# Fitting a nanobody to a PDZ domain protein

How can one binder satisfy greasy side chains and exposed polar groups at the same time? That is the problem posed by this site on a PDZ/DHR/GLGF domain protein from Ancylostoma. A target helix presents L88, L91 and F92, while nearby strands and loops mix small hydrophobic residues with hydroxyls, charges and backbone groups. Nothing here is tested at the bench: all structures and effects on binding are computed.

The target sequence is: MSYETISVRMNRSDPSIRWGFTLRQQGNRIVVATVDRDSLSDKAGMKSGDEVDTVCGRNAVNMSVNEANSIVDSSYQEVHFNLRRWALSQLFRAETN

The starting nanobody, numbered sequentially along its chain, is: QVQLQESGGGLVQAGGSLRLSCAASGTTFGIFLMGWYRQAPGKERELVAGIVGEDITLYADSVKSRFTISRDNAKNTVYLQMNSLKPEDTAVYYCAAKTYSNPRRLYWGQGTQVTVSS

Structure prediction before any mutation:
Amino acid sequence: MSYETISVRMNRSDPSIRWGFTLRQQGNRIVVATVDRDSLSDKAGMKSGDEVDTVCGRNAVNMSVNEANSIVDSSYQEVHFNLRRWALSQLFRAETN
Amino acid sequence: QVQLQESGGGLVQAGGSLRLSCAASGTTFGIFLMGWYRQAPGKERELVAGIVGEDITLYADSVKSRFTISRDNAKNTVYLQMNSLKPEDTAVYYCAAKTYSNPRRLYWGQGTQVTVSS
């Protein structure tokens, strides 16, 4: 099983400009659920399915999505993420259990 | 419990087109990904096309450029446009999905038969 680590950083001049992503809880991890086309997050290379390892320097493993959203919402001009991106074929495998 | 309903299968001549649809219902936590798999007689079930979010797609090599997966996120519905169909595309096509709440398990539809005659 393999993944790549992706670092994204995005800036905005005004808090009224939306970043263009949403986050969802996935067990003890947070995942990028949507990325709006042509948004700051799209241009920064964020993609749906990315797992969040850090949000603005904070470890996101075992973090609630509400806390992650709070960190993002309190950021005015800059957010940064370290993301884990699995190979797409891995995402579509069924787990036997 | 997630329920998946396929439609759009049938009999078509080689070179023809079909459009499959699959609607998901029964989830309170949303659909993480959706895909189409197929199984021909005597063969293992294989991924044909998958989609994460609105536009992150994966295709089997055998169907690239001929098939297009798309998703209507507002309706939790996925589509498979199948063009330039060949007899080797004959199979039962299954819709599948993973939810955010259970991201390791594929939920399956009942399947829809696609038969491509020469």

Each variant is made from the baseline, the best design so far, and compared with it. Substitutions always belong to the binder.

## The helix and its flanks

Is K98V, in CDR3, a gain-of-affinity substitution? Result: no, predicted affinity falls sharply. K98 hydrogen-bonds to the backbone of target L91 and R93, whereas the valine variant has no reliable placement. Valine lacks both the reach and the amino group, so those bonds probably help anchor the complex.

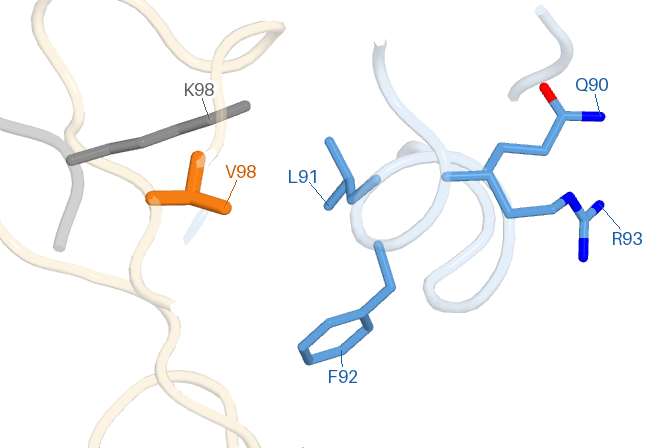
K98V near target L91, F92 and R93, with the old side chain gray, the new one orange and target residues blue. Here and below, any dashes link polar atoms that lie close in one sampled model; the text goes by what most predictions agree on, which may be fewer bonds.

If D55N and L58I were made together in CDR2, would binding suffer? Result: no, modelled binding improves, and the pair enters the baseline. Position 55 has no lasting contact either way. I58 keeps the leucine's contacts with target L88 and S89 and adds F92. A snugger hydrophobic fit is plausible, but this variant cannot separate the two substitutions.

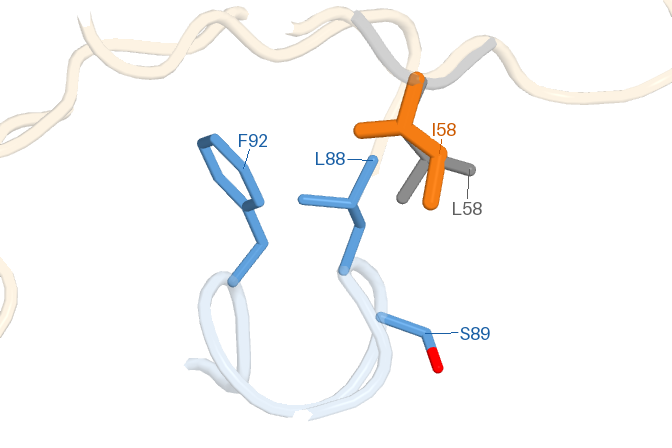
L58I beside target L88, S89 and F92.

Is P103L, in CDR3, worth pursuing? Result: no, it is expected to bind worse. Proline rests against target Q26; leucine instead makes a backbone hydrogen bond to Q26 and touches V31. Binder F32 trades target L91 for S48, while binder V52 and I56 lose target S48 and K47, respectively. Removing proline's constraint may shift the whole fit.

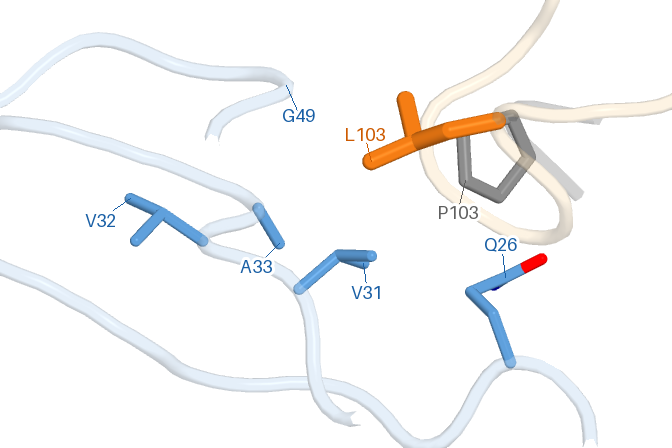
P103L near target Q26 and V31, with the old binder laid onto the new pose.

Does I56L, in CDR2, enhance affinity, reduce it or leave it alone? Result: it reduces predicted affinity. Both isomers lie against target K47 and L88, so the contacts do not explain the loss.

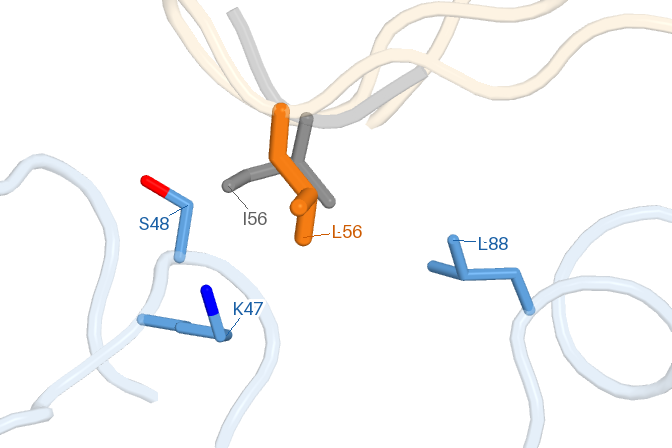
I56L beside target K47, S48 and L88.

Does F32Q, in CDR1, bring a gain in affinity? Result: no, the model predicts a large loss. F32 covers target G49 and L91, and with glutamine no convincing complex forms. A flexible amide is probably a poor replacement for a flat, nonpolar ring here.

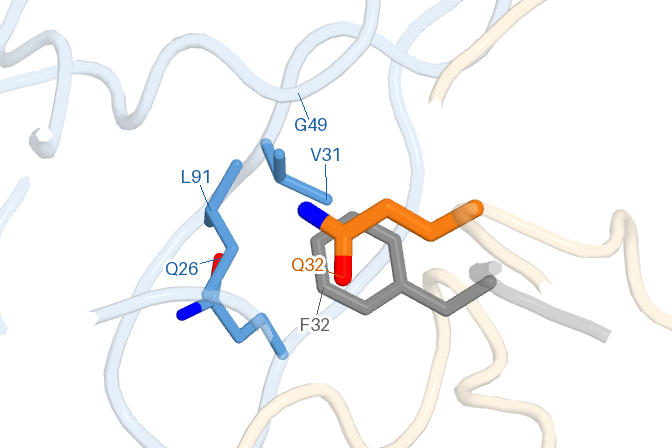
F32Q near target G49 and L91.

## The strand face and the hydrophobic contacts

Would binding suffer with I58L in CDR2 and Y100L in CDR3? Result: yes, severely, by prediction. I58 meets target L88, S89 and F92, and Y100 lies across target R24, V31 and A33; the variant's position is uncertain. Since the starting design docks with L58, suspicion falls on losing the tyrosine, though that change is not isolated.

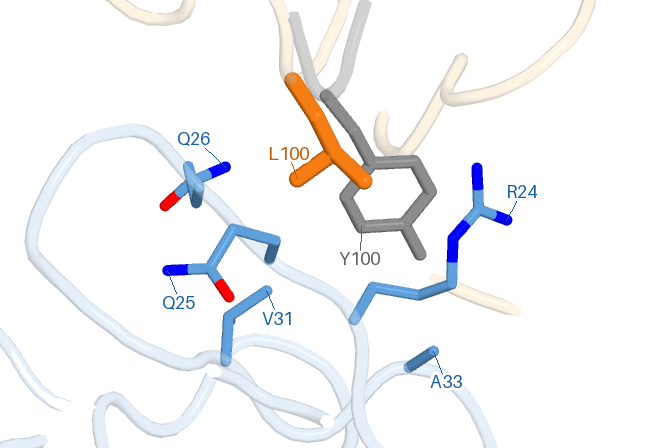
Y100L near target R24, V31 and A33, with the variant laid onto the earlier pose.

Is Y100W, in CDR3, worth pursuing? Result: no, its computed binding is far worse. Tryptophan touches the same target residues, R24, V31 and A33, so the contacts leave the drop unexplained. Its extra bulk or missing hydroxyl may matter; being aromatic is evidently not enough.

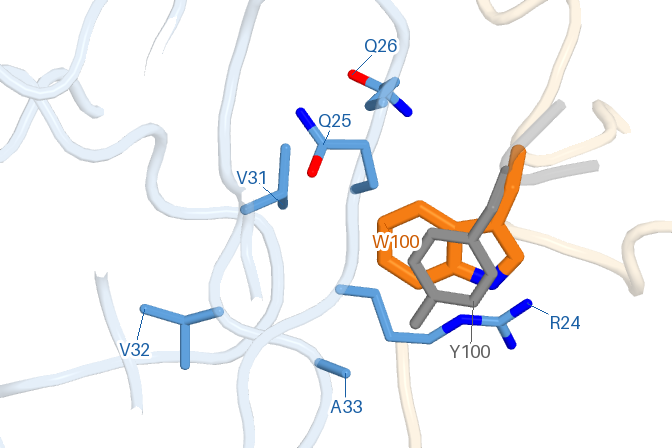
Y100W against target R24, V31 and A33.

How should we classify L33I in CDR1 combined with L106I in CDR3? Result: strongly affinity-reducing in the model. L33 contacts target L91 and F92, and L106 contacts target A94, but the variant finds no dependable pose. Branching closer to the backbone may spoil either fit, and we cannot tell which.

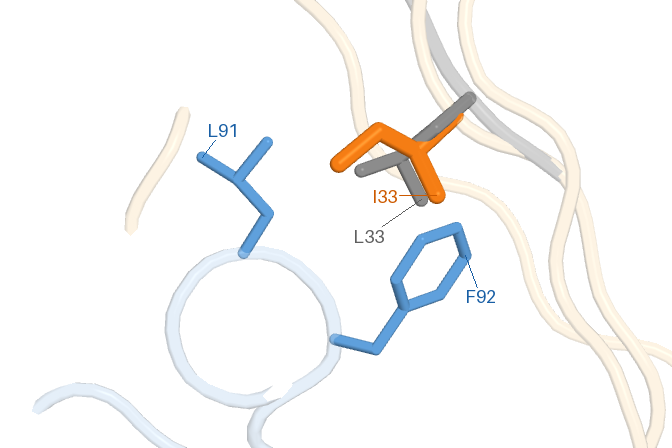
L33I near target L91 and F92, with the variant laid onto the earlier pose.

## The polar patch around target S48

Is E54N, in CDR2, a gain-of-affinity substitution? Result: yes, predicted affinity improves, and N54 joins the baseline. Glutamate has no consistent partner. Asparagine sits against target T34 and hydrogen-bonds to target S48 and the V35 backbone, while binder I56 also gains contact with S48. A short amide that both donates and accepts hydrogen bonds seems to suit this patch, and dropping a negative charge near target D36 may help.

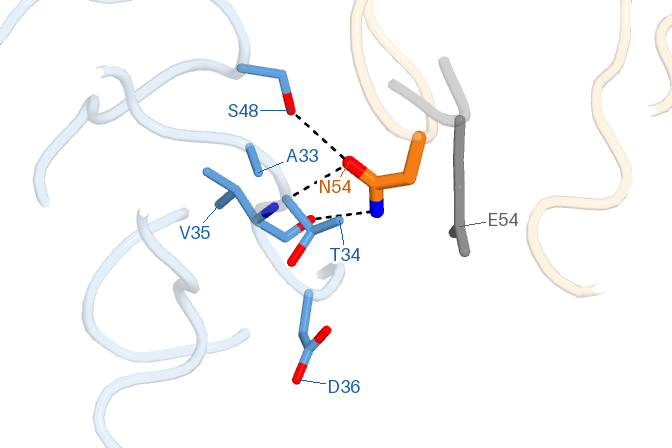
E54N among target T34, V35, D36 and S48.

If I56N were made in CDR2, would binding suffer? Result: no, it is predicted to improve, so this substitution is carried forward too. Isoleucine touches target K47, S48 and L88; asparagine keeps K47 and L88 and hydrogen-bonds to the S48 backbone. Binder N55 now bonds to the target V35 backbone, although binder F32 loses target G49. The added polar links apparently outweigh that loss.

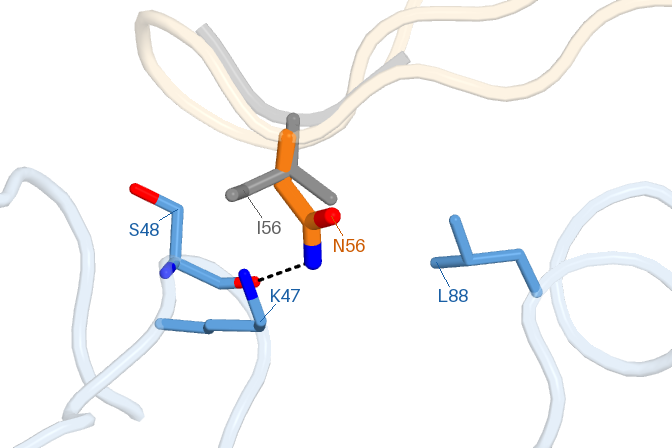
I56N beside target K47, S48 and L88.

## The edge of the site and the space around target F92

Is R104V, in CDR3, worth pursuing? Result: not for binding, which is computed to be about the same, so the baseline stands. Arginine only grazes target E95, and valine only brushes R93, A94 and E95. The opposite charges seem to contribute little.

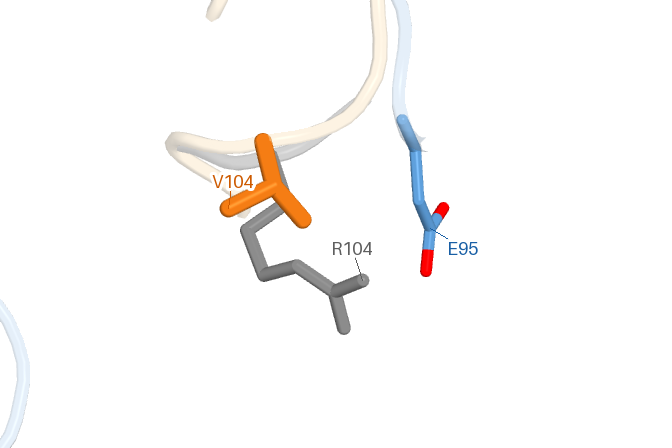
R104V near target E95.

Do G50Y in CDR2 and P103I in CDR3 together enhance affinity, reduce it or prove neutral? Result: they greatly reduce predicted affinity. G50 just reaches target F92 and P103 rests on target Q26; the variant cannot be placed with confidence. Tyrosine may crowd the helix, or losing proline may unsettle the loop.

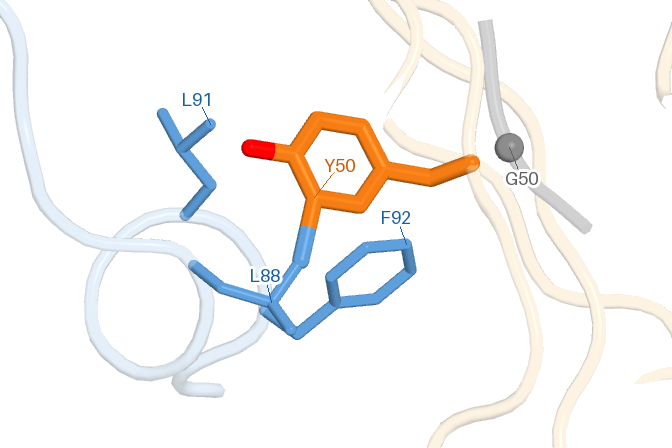
G50Y near target L88, L91 and F92.

Does G50K alone, in CDR2, gain affinity? Result: no, modelled affinity drops steeply. Glycine's faint contact with target F92 gives way to an unresolved binding mode. Both replacements tried are large, which suggests that glycine's job is to leave room. Lysine would also bring charge into hydrophobic surroundings.

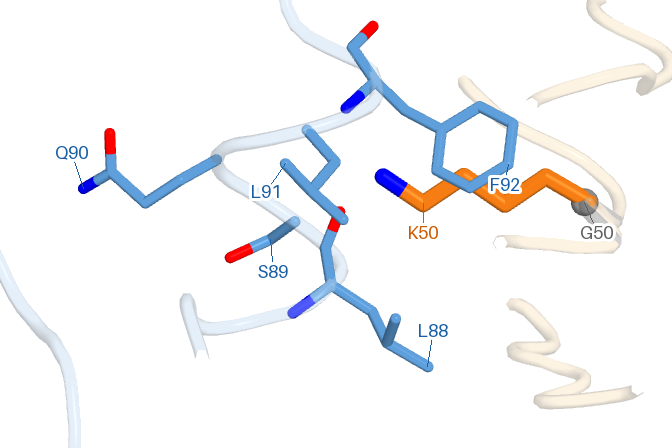
G50K near target L88, L91 and F92, with the variant laid onto the earlier pose.

Would binding suffer with R104A in CDR3? Result: no, it is expected to hold roughly steady, and the baseline keeps arginine. Alanine, like arginine, scarcely meets target E95. Together with valine, it suggests that this side chain bears little load.

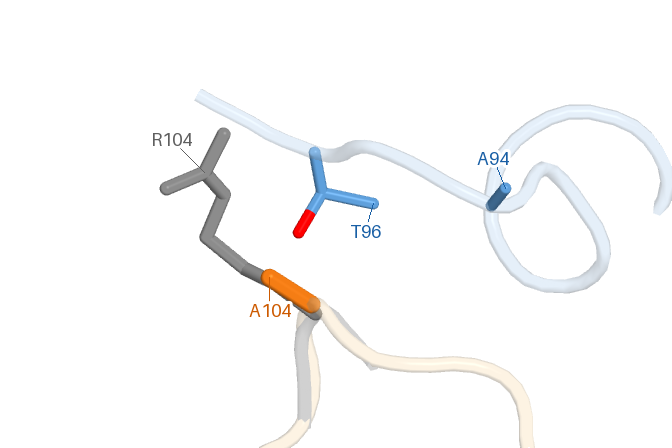
R104A near target A94 and T96.

Is L33A in CDR1 with V52L in CDR2 worth pursuing? Result: no, the pair is predicted to bind far worse. L33 touches target L91 and F92, V52 also touches F92, and the variant yields no trustworthy complex. Shrinking one side chain could leave a cavity, and enlarging the other could cause crowding; either might be responsible.

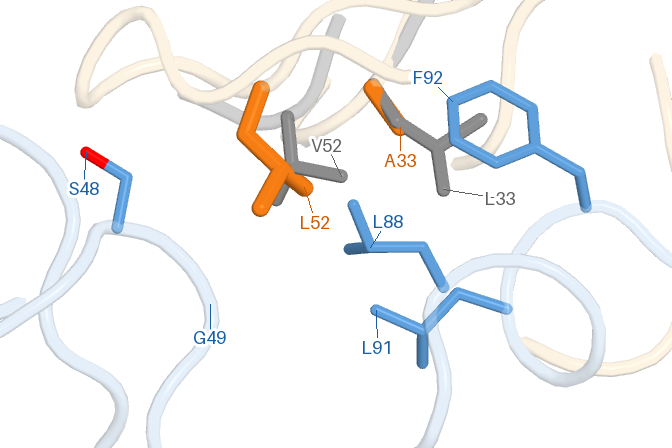
L33A and V52L near target L91 and F92, with the variant laid onto the earlier pose.

## The CDR2 asparagines and the target strands

How should we classify N54E with N56T, both in CDR2? Result: strongly affinity-reducing, by prediction. E54 keeps target T34 but loses the hydrogen bonds to V35 and S48. T56 keeps target L88 but loses K47 and the bond to the S48 backbone. Binder F32 regains target G49, yet that seems poor compensation for the polar network the pair dismantles.

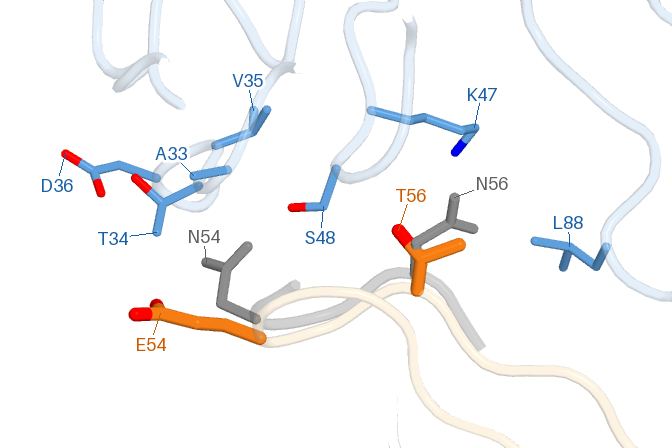
N54E and N56T among target T34, V35, K47, S48 and L88.

Is N55D, in CDR2, a gain-of-affinity substitution? Result: no, computed affinity is essentially unchanged, and N55 stays. A hydrogen bond to the target V35 backbone is exchanged for one to target S48. This tolerance hints that L58I drove the earlier paired gain, although the loop has changed since then.

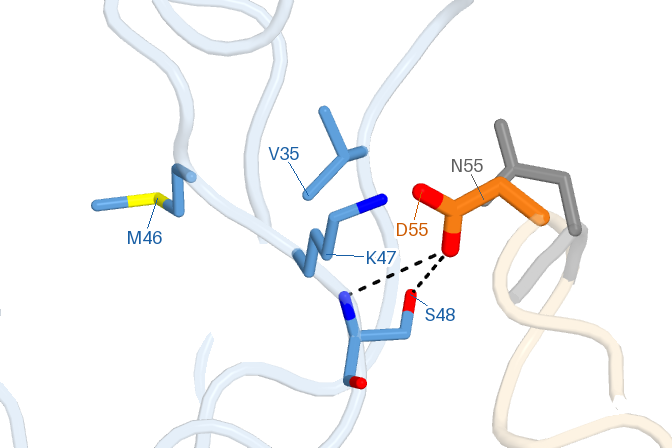
N55D near target V35 and S48.

If N54E in CDR2 and Y100R in CDR3 were made, would binding suffer? Result: yes, the predicted loss is large. N54 engages target T34, V35 and S48, and Y100 contacts target R24 and V31; the variant has no well-defined pose. Besides the loss of the amide, arginine might be repelled by target R24, but the two effects are not separated.

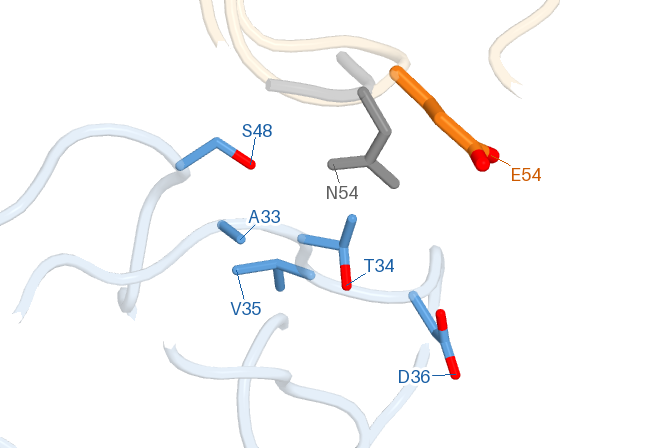
N54E near target T34, V35 and S48, with the variant laid onto the earlier pose.

## What this target wants

The best design carries E54N, D55N, I56N and L58I, all in CDR2. It is predicted to bind far better than the start, with a confidently modelled interface.

Its sequence is: QVQLQESGGGLVQAGGSLRLSCAASGTTFGIFLMGWYRQAPGKERELVAGIVGNNNTIYADSVKSRFTISRDNAKNTVYLQMNSLKPEDTAVYYCAAKTYSNPRRLYWGQGTQVTVSS

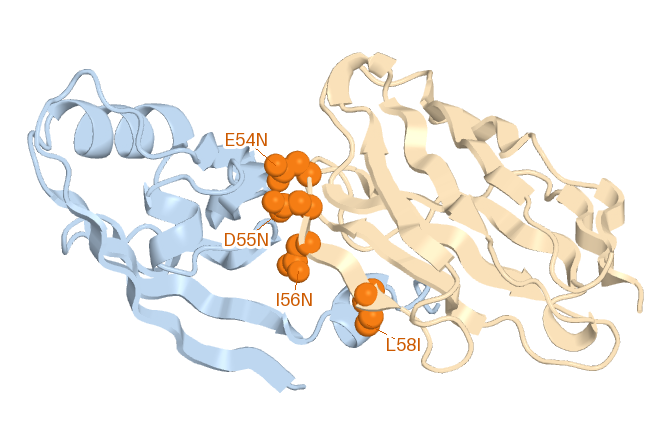
The final complex, with the target pale blue, the binder pale orange and side chains that differ from the start as orange spheres.

The predictions favor closely fitted hydrophobic side chains around target L88, L91 and F92. Binder F32, L33, V52, I58 and framework L47 supply them, with G50 apparently leaving space. Binder K98 offers a long hydrogen-bond donor to the backbone of target L91 and R93, and framework Y37, never varied, bonds to that of F92. On the strands, tyrosine at binder position 100 and proline at 103 are preferred over the alternatives tried.

Near target V35 and S48, the predictions favor short amides at binder positions 54 and 56. Position 55 accepts asparagine or aspartate, and 104 tolerates arginine, valine or alanine. They disfavor bulk at 50, glutamine at 32, valine at 98 and glutamate at 54. Even conservative swaps, such as I56L and Y100W, can cost predicted affinity while touching the same target residues.